The target is a NAC transcription factor from Jatropha curcas.

Target sequence: MAGEVGYRFCPNDEELVNHFLKLKMLGHDDQVSRIPEIDVLTVEPWDIPSMMPNNSNDGVWYFFCRRNHNGQRLHRTTNVGFWKTIGKTLKIKDIATKQILVFYQNGANGRVRTNWIMHEYNPTFDFPVQSDYVLCKLRQMPEDNNL

Starting binder sequence: MSSIELVEQMIYYIMKKKSTQEEYEEWKREAKKLSGEEYKKFLRKVIKSLRKLLTQEQREDIEALIDDIED

Backbone model:
């Protein structure tokens, strides 16, 4: 598996879901310990990189987050902002859906969209699980002041 | 920052790596003539033309941001 072998941790969407998220939901935490658990509602996106056990080598950070009881809609409010789902829900074969979220920060002049992007993977497995998790892939998009 | 601004920043970032400043300025001139759904259609056309310079993930992000643009 690409995520198990090299010094570069670059799993594709299917590997993230079918290996890492599946094992986490089955209770095999010791087999996916390289991906920590973070409650995304208790932290700001810019604080997440320093919480990783290993810094990502490409500005990409992975973590598990517990799914709330109202999993139909995702509203992720933090102390200073919130995550908003954008675009269409994407399908990963028949094993998961992927949502794209952007972080908005509360400011003096209203809510300001940041360049923090998160991909949230929601499993569609048809079997009983020990824990109900989603997997999050966090990135910060490039910014250029010339625009 | 609006969704338009973020999409434009992403396009600029990619074009800056692989294109000339003149090509980027031409794109901006054409974009100024458009609004609403025509601008979204233009942005999607630009992304299609840049598809070989984009990863699948970058394209997914840009498409989602374009869909989030308000009129």
């Amino acid at each position: 598996m690409a995520g198990e072998v090299g010094y570069r941790f670059c799993p594709n969407d299917e590997e993230l879901v079918n290996h890492f998220l599946k094992l986490k939901m089955l209770g095999h935490d010791d087999q996916v310990s390289r991906i920590p658990e973070i409650d995304v509602l208790t932290v700001e996106p810019w604080d997440i990189p320093s919480m990783m056990p290993n810094n990502s080598n490409d500005g990409v950070w992975y973590f598990f987050c517990r799914r709330n009881h109202n999993g139909q809609r995702l509203h992720r409010t933090t102390n200073v902002g919130f995550w908003k789902t954008i675009g269409k829900t994407l399908k990963i074969k028949d094993i998961a859906t992927k949502q794209i979220l952007v972080f908005y920060q509360n400011g003096a002049n209203g809510r300001v969209r940041t360049n923090w992007i998160m991909h949230e993977y929601n499993p569609t497995f048809d079997f009983p699980v020990q824990s109900d998790y989603v997997l999050c892939k966090l990135r910060q998009m490039p910014e250029d002041n010339n625009l | 920052m609006s969704s338009i601004e973020l999409v434009e920043q992403m396009i600029y970032y990619i074009m800056k790596k692989k294109s000339t400043q003149e090509e980027y300025e031409e794109w901006k001139r054409e974009a100024k003539k458009l609004s609403g759904e025509e601008y979204k259609k233009f942005l999607r056309k630009v992304i299609k033309s840049l598809r070989k310079l984009l990863t699948q993930e970058q394209r997914e992000d840009i498409e989602a941001l374009i869909d989030d643009i308000e009129d």

All structures and binding outcomes described here are predictions from computed models of the interface, not measurements.

The first variant of the binder has threonine in place of Ser3, glutamate in place of Asp61, glycine in place of Ala64 and asparagine in place of Asp68. It is predicted to weaken binding greatly. In the starting design, Ser3 in helix 1 hydrogen-bonds to the target's Arg113. From helix 4, Asp61 engages the target's His119 and Arg139, Ala64 rests on its Ile86 and Ile100, and Asp68 forms salt bridges with its Lys84 and Arg113. The variant cannot be placed reliably, so no single mutation can be blamed. The starting sequence remains the working design.

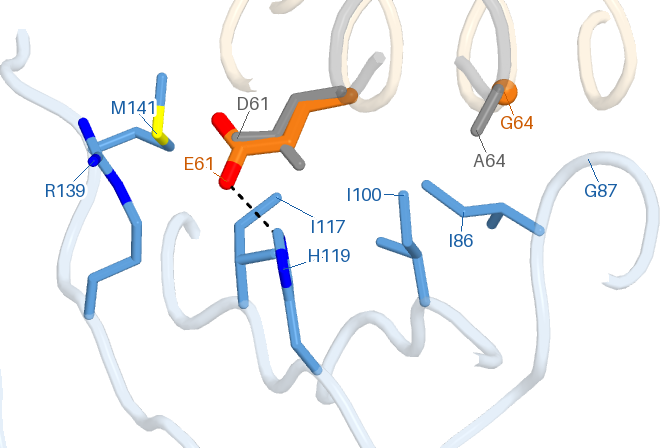
Glutamate in place of Asp61 and glycine in place of Ala64 near the target's Ile86, Ile100, His119 and Arg139, with old side chains gray, new ones orange and target residues blue. These views use one predicted model apiece and draw its polar contacts as dashes; a bond that most other predictions lack is treated as absent in the text.

Glutamate in place of Asp61, taken alone, is predicted to weaken binding. Glu61 keeps the hydrogen bond to the target's His119 and the salt bridge to Arg139, and adds packing against both and against Ile117. However, the binder's Glu57 stops packing against Arg139, so the longer acid may gain contacts at its neighbor's expense. Asp61 stays.

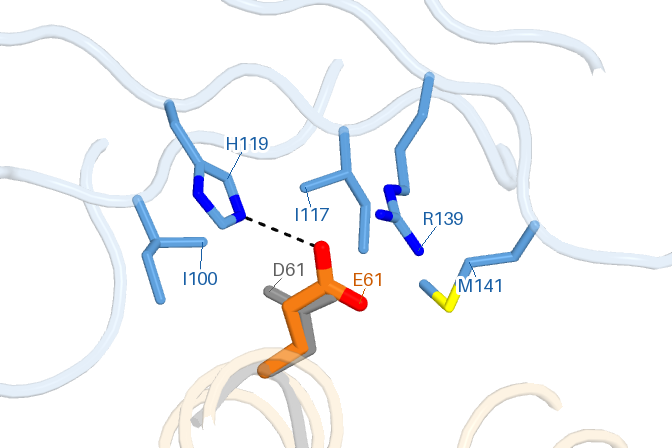
Glutamate in place of Asp61, with the target's Ile117, His119 and Arg139.

With alanine in place of Val7 and serine in place of Thr20, predicted binding strengthens. Neither position, one in helix 1 and the other in a loop, touches the target steadily before or after, so the contacts do not explain the gain. Both mutations enter the working design.

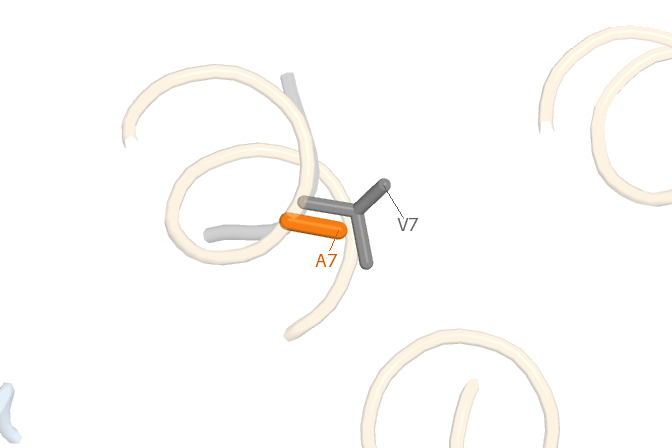
Alanine in place of Val7, with no target residue near enough to be drawn.

Arginine in place of Glu8, in helix 1, is predicted to weaken binding. The glutamate has no lasting partner, and the arginine only grazes the target's Leu147. The binder's Leu6 gains packing against the target's Arg113, while Met1 loses a main-chain hydrogen bond to that residue, which may be the cost in this setting. Glu8 is retained.

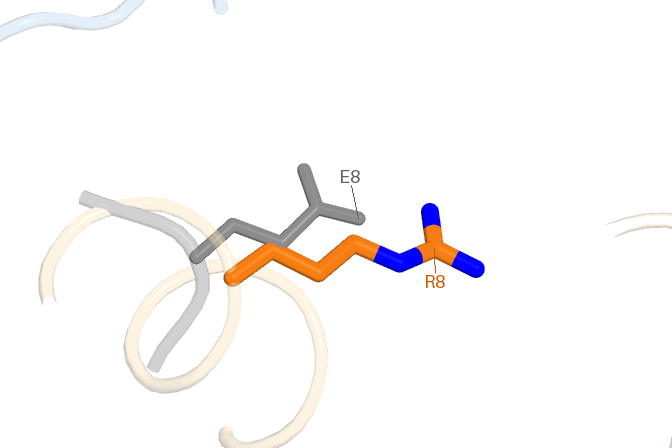
Arginine in place of Glu8, with no target residue within drawing range.

The next variant carries threonine in place of Met1, methionine in place of Tyr24 and leucine in place of Ala64. Binding is predicted to weaken sharply. The original residues contact the target at Arg113 and Glu143 (Met1), Leu147 (Tyr24, in helix 2) and Ile86 (Ala64), whereas the variant has no dependable bound arrangement. Leucine may be too bulky for the alanine's site, though it is not tested alone. The variant is dropped.

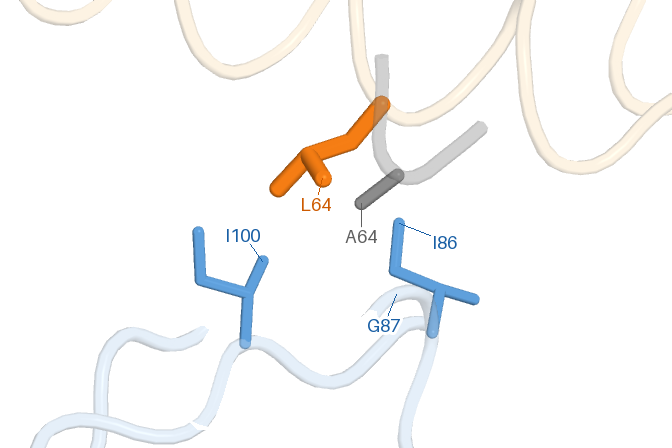
Leucine in place of Ala64, beside the target's Ile86, Gly87 and Ile100.

Asparagine in place of Ser3, methionine in place of Leu6 and phenylalanine in place of Tyr24 leave predicted binding about the same. Met6 keeps the leucine's contacts with the target's Asn115 and Met141 and also reaches Arg113 and Ile117. Phe24 lies against the target's Leu147 as tyrosine does. The hydrogen bonds from binder positions 1 and 3 to Arg113 disappear, perhaps offsetting the broader packing. The working design is unchanged.

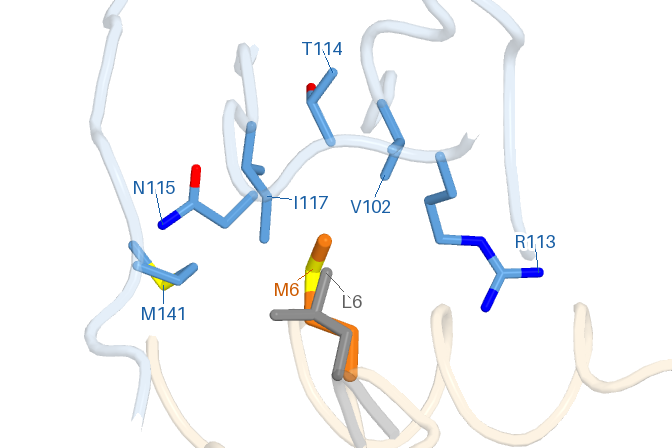
Methionine in place of Leu6, among the target's Arg113, Asn115, Ile117 and Met141.

Combining asparagine in place of Lys16, methionine in place of Tyr24 and histidine in place of Glu57 is predicted to weaken binding severely. Loop position 16 loses its salt bridge to the target's Asp144, and positions 24 and 9 let go of the target's Leu147. In helix 4, His57 hydrogen-bonds to the target's Asp13 and Lys137, but the glutamate's salt bridges to Lys137 and Arg139 are gone. Losing charge pairs at two sites is a plausible cause. None of these mutations is kept.

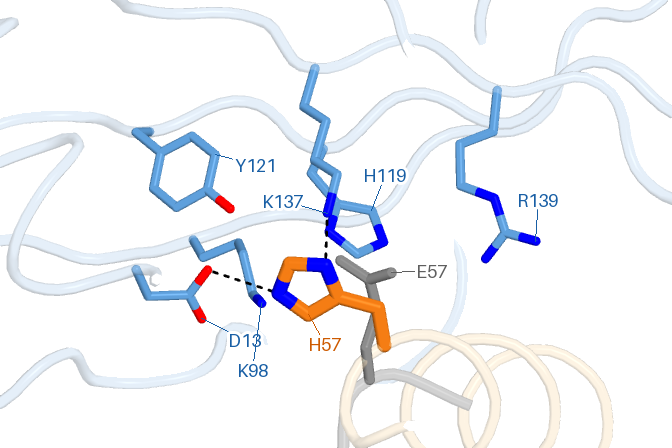
Histidine in place of Glu57, with the target's Asp13, His119, Lys137 and Arg139.

A variant with phenylalanine in place of Tyr12, leucine in place of Tyr39, isoleucine in place of Leu65 and asparagine in place of Asp71 is predicted to strengthen binding. Phe12 gives up packing against the target's Asp144 and Leu147, Ile65 only brushes its Ile86 and Arg113, and positions 39 and 71 remain without steady partners. Binder residues 1 and 3 lose hydrogen bonds to Arg113, while Leu6 gains the target's Thr114 and Glu143 and Ala7 settles against Arg113. The benefit may come from a reseating of helix 1 rather than from any new side chain's own contacts. All four mutations are carried forward.

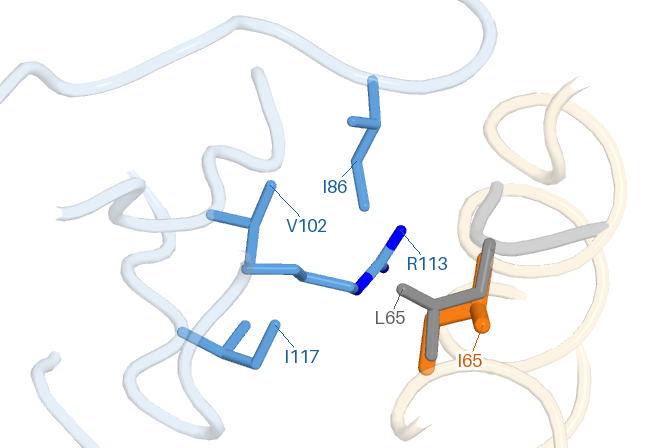
Isoleucine in place of Leu65, near the target's Ile86, Val102, Arg113 and Ile117.

Methionine in place of Leu6, valine in place of Leu50, leucine in place of Asp61 and leucine in place of Ile65 are together predicted to weaken binding. Met6 trades the target's Thr114, Asn115 and Glu143 for Arg113 alone. Leu61 exchanges polar bonds with the target's His119 and Arg139 for packing against Ile117 and Met141. Leu65 regains the target's Ile86, and position 50 makes no steady contact. The binder's Ala7, Tyr13 and Lys16 also lose contacts, suggesting a looser hold around helix 1. The variant is set aside.

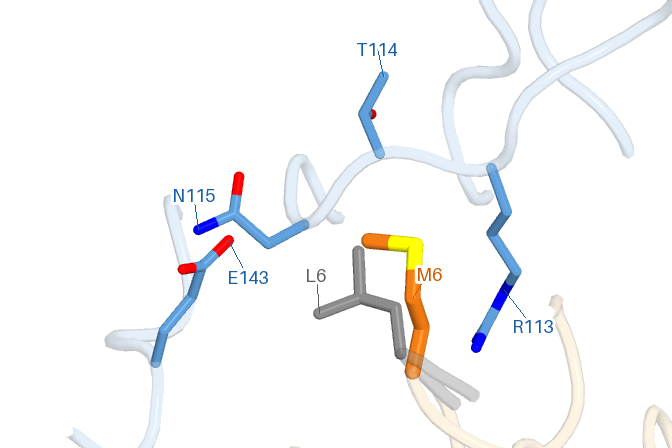
Methionine in place of Leu6, with the target's Arg113, Thr114, Asn115 and Glu143.

Another variant has phenylalanine in place of Met10, arginine in place of Lys16, leucine in place of Ala64 and glutamate in place of Asp67. Predicted binding weakens drastically, and no credible complex emerges. In the working design, Met10 lies against the target's Asn115 and Met141, Lys16 pairs with its Asp144, Ala64 meets its Ile86 and Ile100, and Asp67 skims its Gly87. Every replacement is larger, so crowding is a reasonable guess. The working design stands.

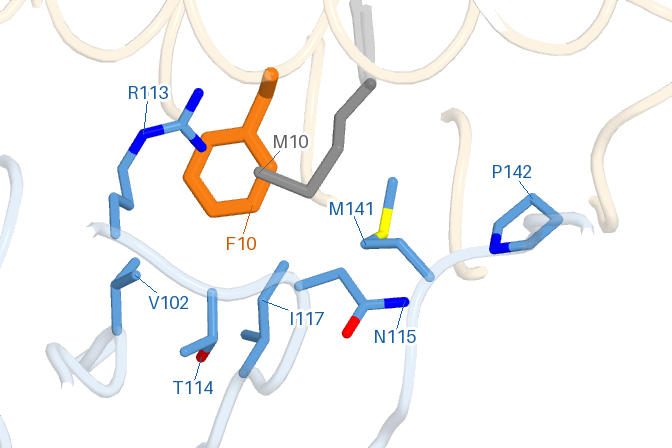
Phenylalanine in place of Met10, near the target's Arg113, Asn115, Met141 and Pro142.

Leucine in place of Tyr13, proline in place of Lys28 and asparagine in place of Asp68 are predicted to weaken binding greatly. Leu13 preserves packing along the target's Pro142 to Asp144 and adds Leu147. Asn68 still contacts the target's Ile86 and hydrogen-bonds to Tyr104, but the neutral amide forfeits the salt bridges to Lys84 and Arg113. Pro28 loses a faint contact with the target's Leu147 and, lacking a backbone NH, may distort helix 2. Either the lost charge or the proline could be responsible, and all three mutations are discarded.

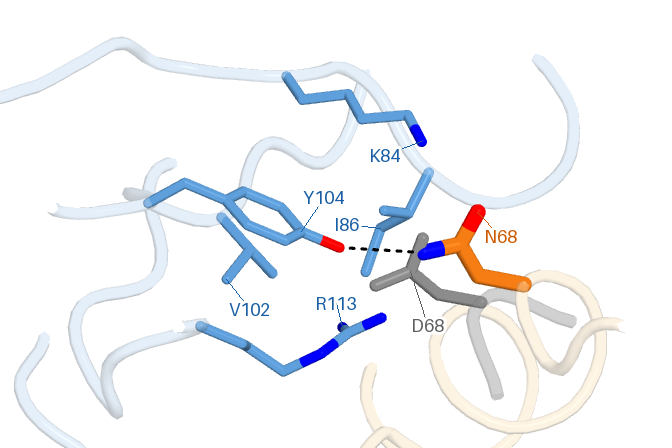
Asparagine in place of Asp68, with the target's Lys84, Ile86, Tyr104 and Arg113.

Pairing phenylalanine in place of Tyr24 with leucine in place of Asp61 is predicted to weaken binding by a wide margin. Without the hydroxyl, position 24 loses the hydrogen bond it now makes to the target's Asp144. Leu61 packs against the target's Ile117 but cannot bond to His119 or Arg139. The binder's Ser3 regains its bond to the target's Arg113, while Leu6 and Ala7 shed contacts. The polar losses appear to go uncompensated here, and neither mutation is adopted.

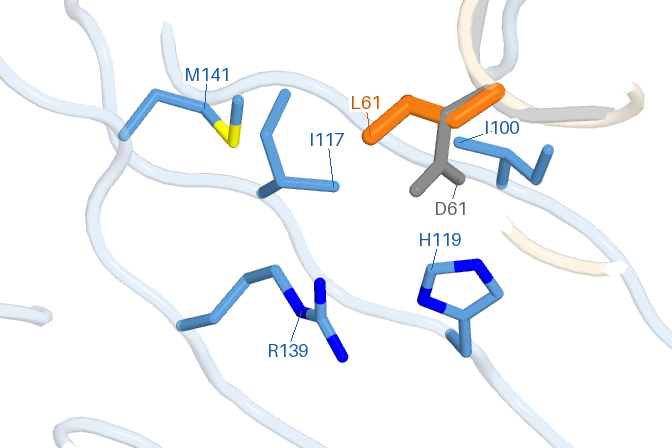
Leucine in place of Asp61, with the target's Ile117, His119 and Arg139.

With asparagine in place of Ser3, glutamine in place of Met10 and leucine in place of Asp61, binding is predicted to strengthen. Ser3 has no steady partner in the working design, whereas Asn3 hydrogen-bonds to the backbone of the target's Arg111 and Arg113 and packs against Val112 and Arg113. Gln10 retains the methionine's packing on the target's Met141 and adds hydrogen bonds to Arg113, Asn115 and the Thr114 backbone. The binder's Tyr13 and Ile14 also close onto Met141. Leu61 again gives up the aspartate's polar bonds and makes only glancing contacts. The two amides, each able to donate and accept hydrogen bonds, probably outweigh that loss. This becomes the working design.

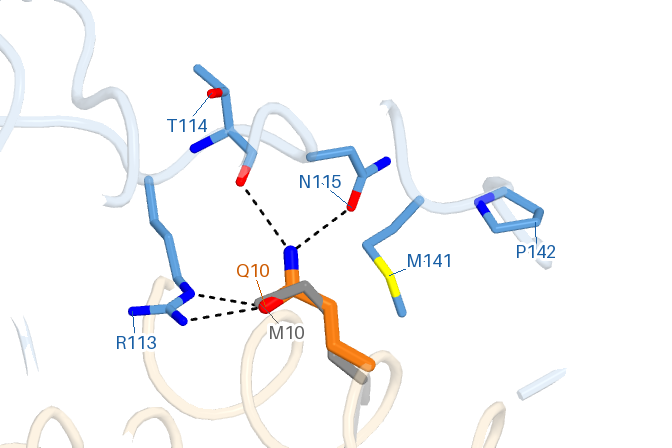
Glutamine in place of Met10, with the target's Arg113, Thr114, Asn115 and Met141.

Arginine in place of Glu8, introduced into this background, is predicted to strengthen binding. Neither side chain holds a target contact, and the binder's Asn3, Ala7 and Gln10 each lose one, so the contacts offer no explanation. The same mutation was unfavorable earlier, showing that its predicted effect depends on the surrounding sequence. Arg8 is kept.

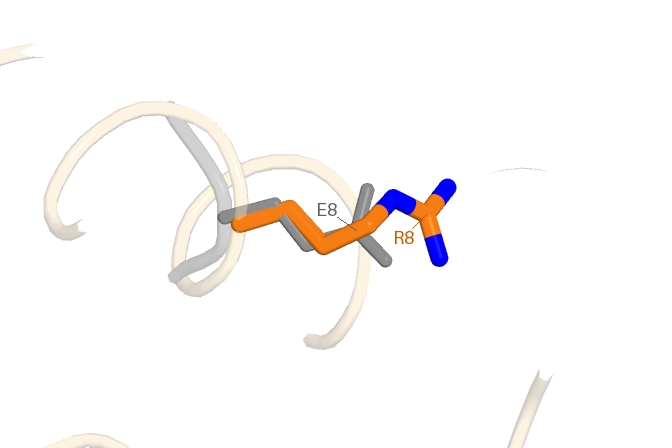
Arginine in place of Glu8, with no target residue close enough to appear.

Aspartate in place of Asn3, arginine in place of Glu60, glycine in place of Ala64 and methionine in place of Ile65 are predicted to weaken binding severely. No trustworthy placement is found. Aspartate lacks the hydrogen-bond donor that Asn3 can offer the target's backbone, and Arg60 reverses a charge that pairs with the target's Lys98. Glycine removes the methyl group lying on the target's Ile86 and Ile100, while Ile65 has little contact to lose. Any of these changes could contribute, and none is retained.

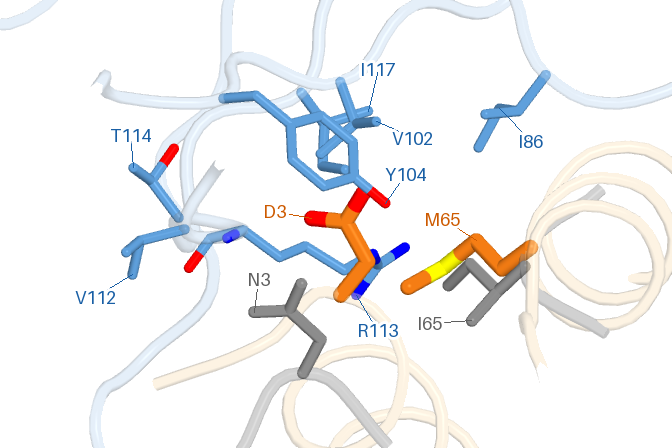
Aspartate in place of Asn3 and methionine in place of Ile65, laid onto the working design's pose near the target's Ile86, Val112 and Arg113.

Lysine in place of Ile4, arginine in place of Leu6, isoleucine in place of Ala7 and serine in place of Lys17 make little difference to predicted binding. Where Leu6 packs against the target's Arg113 and Thr114, Arg6 bonds to the Arg113 backbone and forms a salt bridge with Glu143. Ile7 meets Arg113 more fully than alanine does, and positions 4 and 17 have no steady partners. In helix 4, Glu57 gains a salt bridge to the target's Arg139, but Ala64, Asp67 and Asp68 each lose a contact. Gains and losses seem to cancel, so the working design is left as it is.

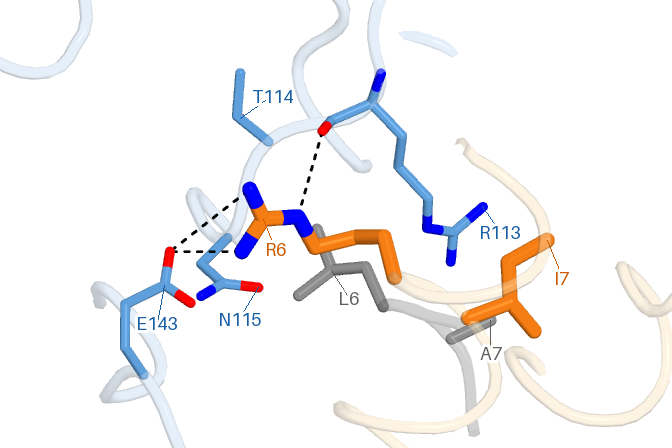
Arginine in place of Leu6 and isoleucine in place of Ala7, with the target's Arg113, Thr114, Asn115 and Glu143.

The best design is therefore the one that gained Arg8, which also carries Asn3, Ala7, Gln10, Phe12, Ser20, Leu39, Leu61, Ile65 and Asn71. Its interface is modeled with confidence, and it is predicted to bind far more strongly than the starting design.

Final binder sequence: MSNIELARQQIFYIMKKKSSQEEYEEWKREAKKLSGEELKKFLRKVIKSLRKLLTQEQRELIEAIIDDIEN

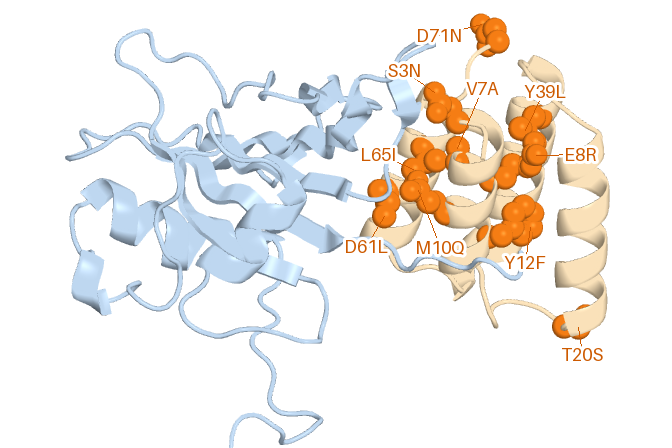
The whole final complex, with the target pale blue, the binder pale orange and the side chains that differ from the start as orange spheres.

For this target, the predictions favor a binder that engages through helices 1 and 4. In helix 1, they favor neutral amides at positions 3 and 10, bonding to the target's stretch from Arg111 to Thr114, although Asn3 finds no partner in the variant that retains Met10. Around them, Leu6 packs against the target's Arg113 and Thr114, Gln9 against Leu147, Tyr13 against Pro142 and Ile14 against Met141.

In helix 4, they favor acids facing the target's basic residues: Glu57 with Lys137, Glu60 with Lys98, and Asp68 with Lys84 and Arg113. The two glutamates persist despite lying near the target's like-charged Asp13. Position 64 appears to need alanine's small methyl group against the target's Ile86 and Ile100, since every variant with glycine or leucine there loses a reliable pose. The predictions argue against resizing that residue or removing those three acids, though each such change comes with other mutations. At position 61 they disfavor lengthening aspartate to glutamate, and favor a leucine variant only when it also carries both helix 1 amides.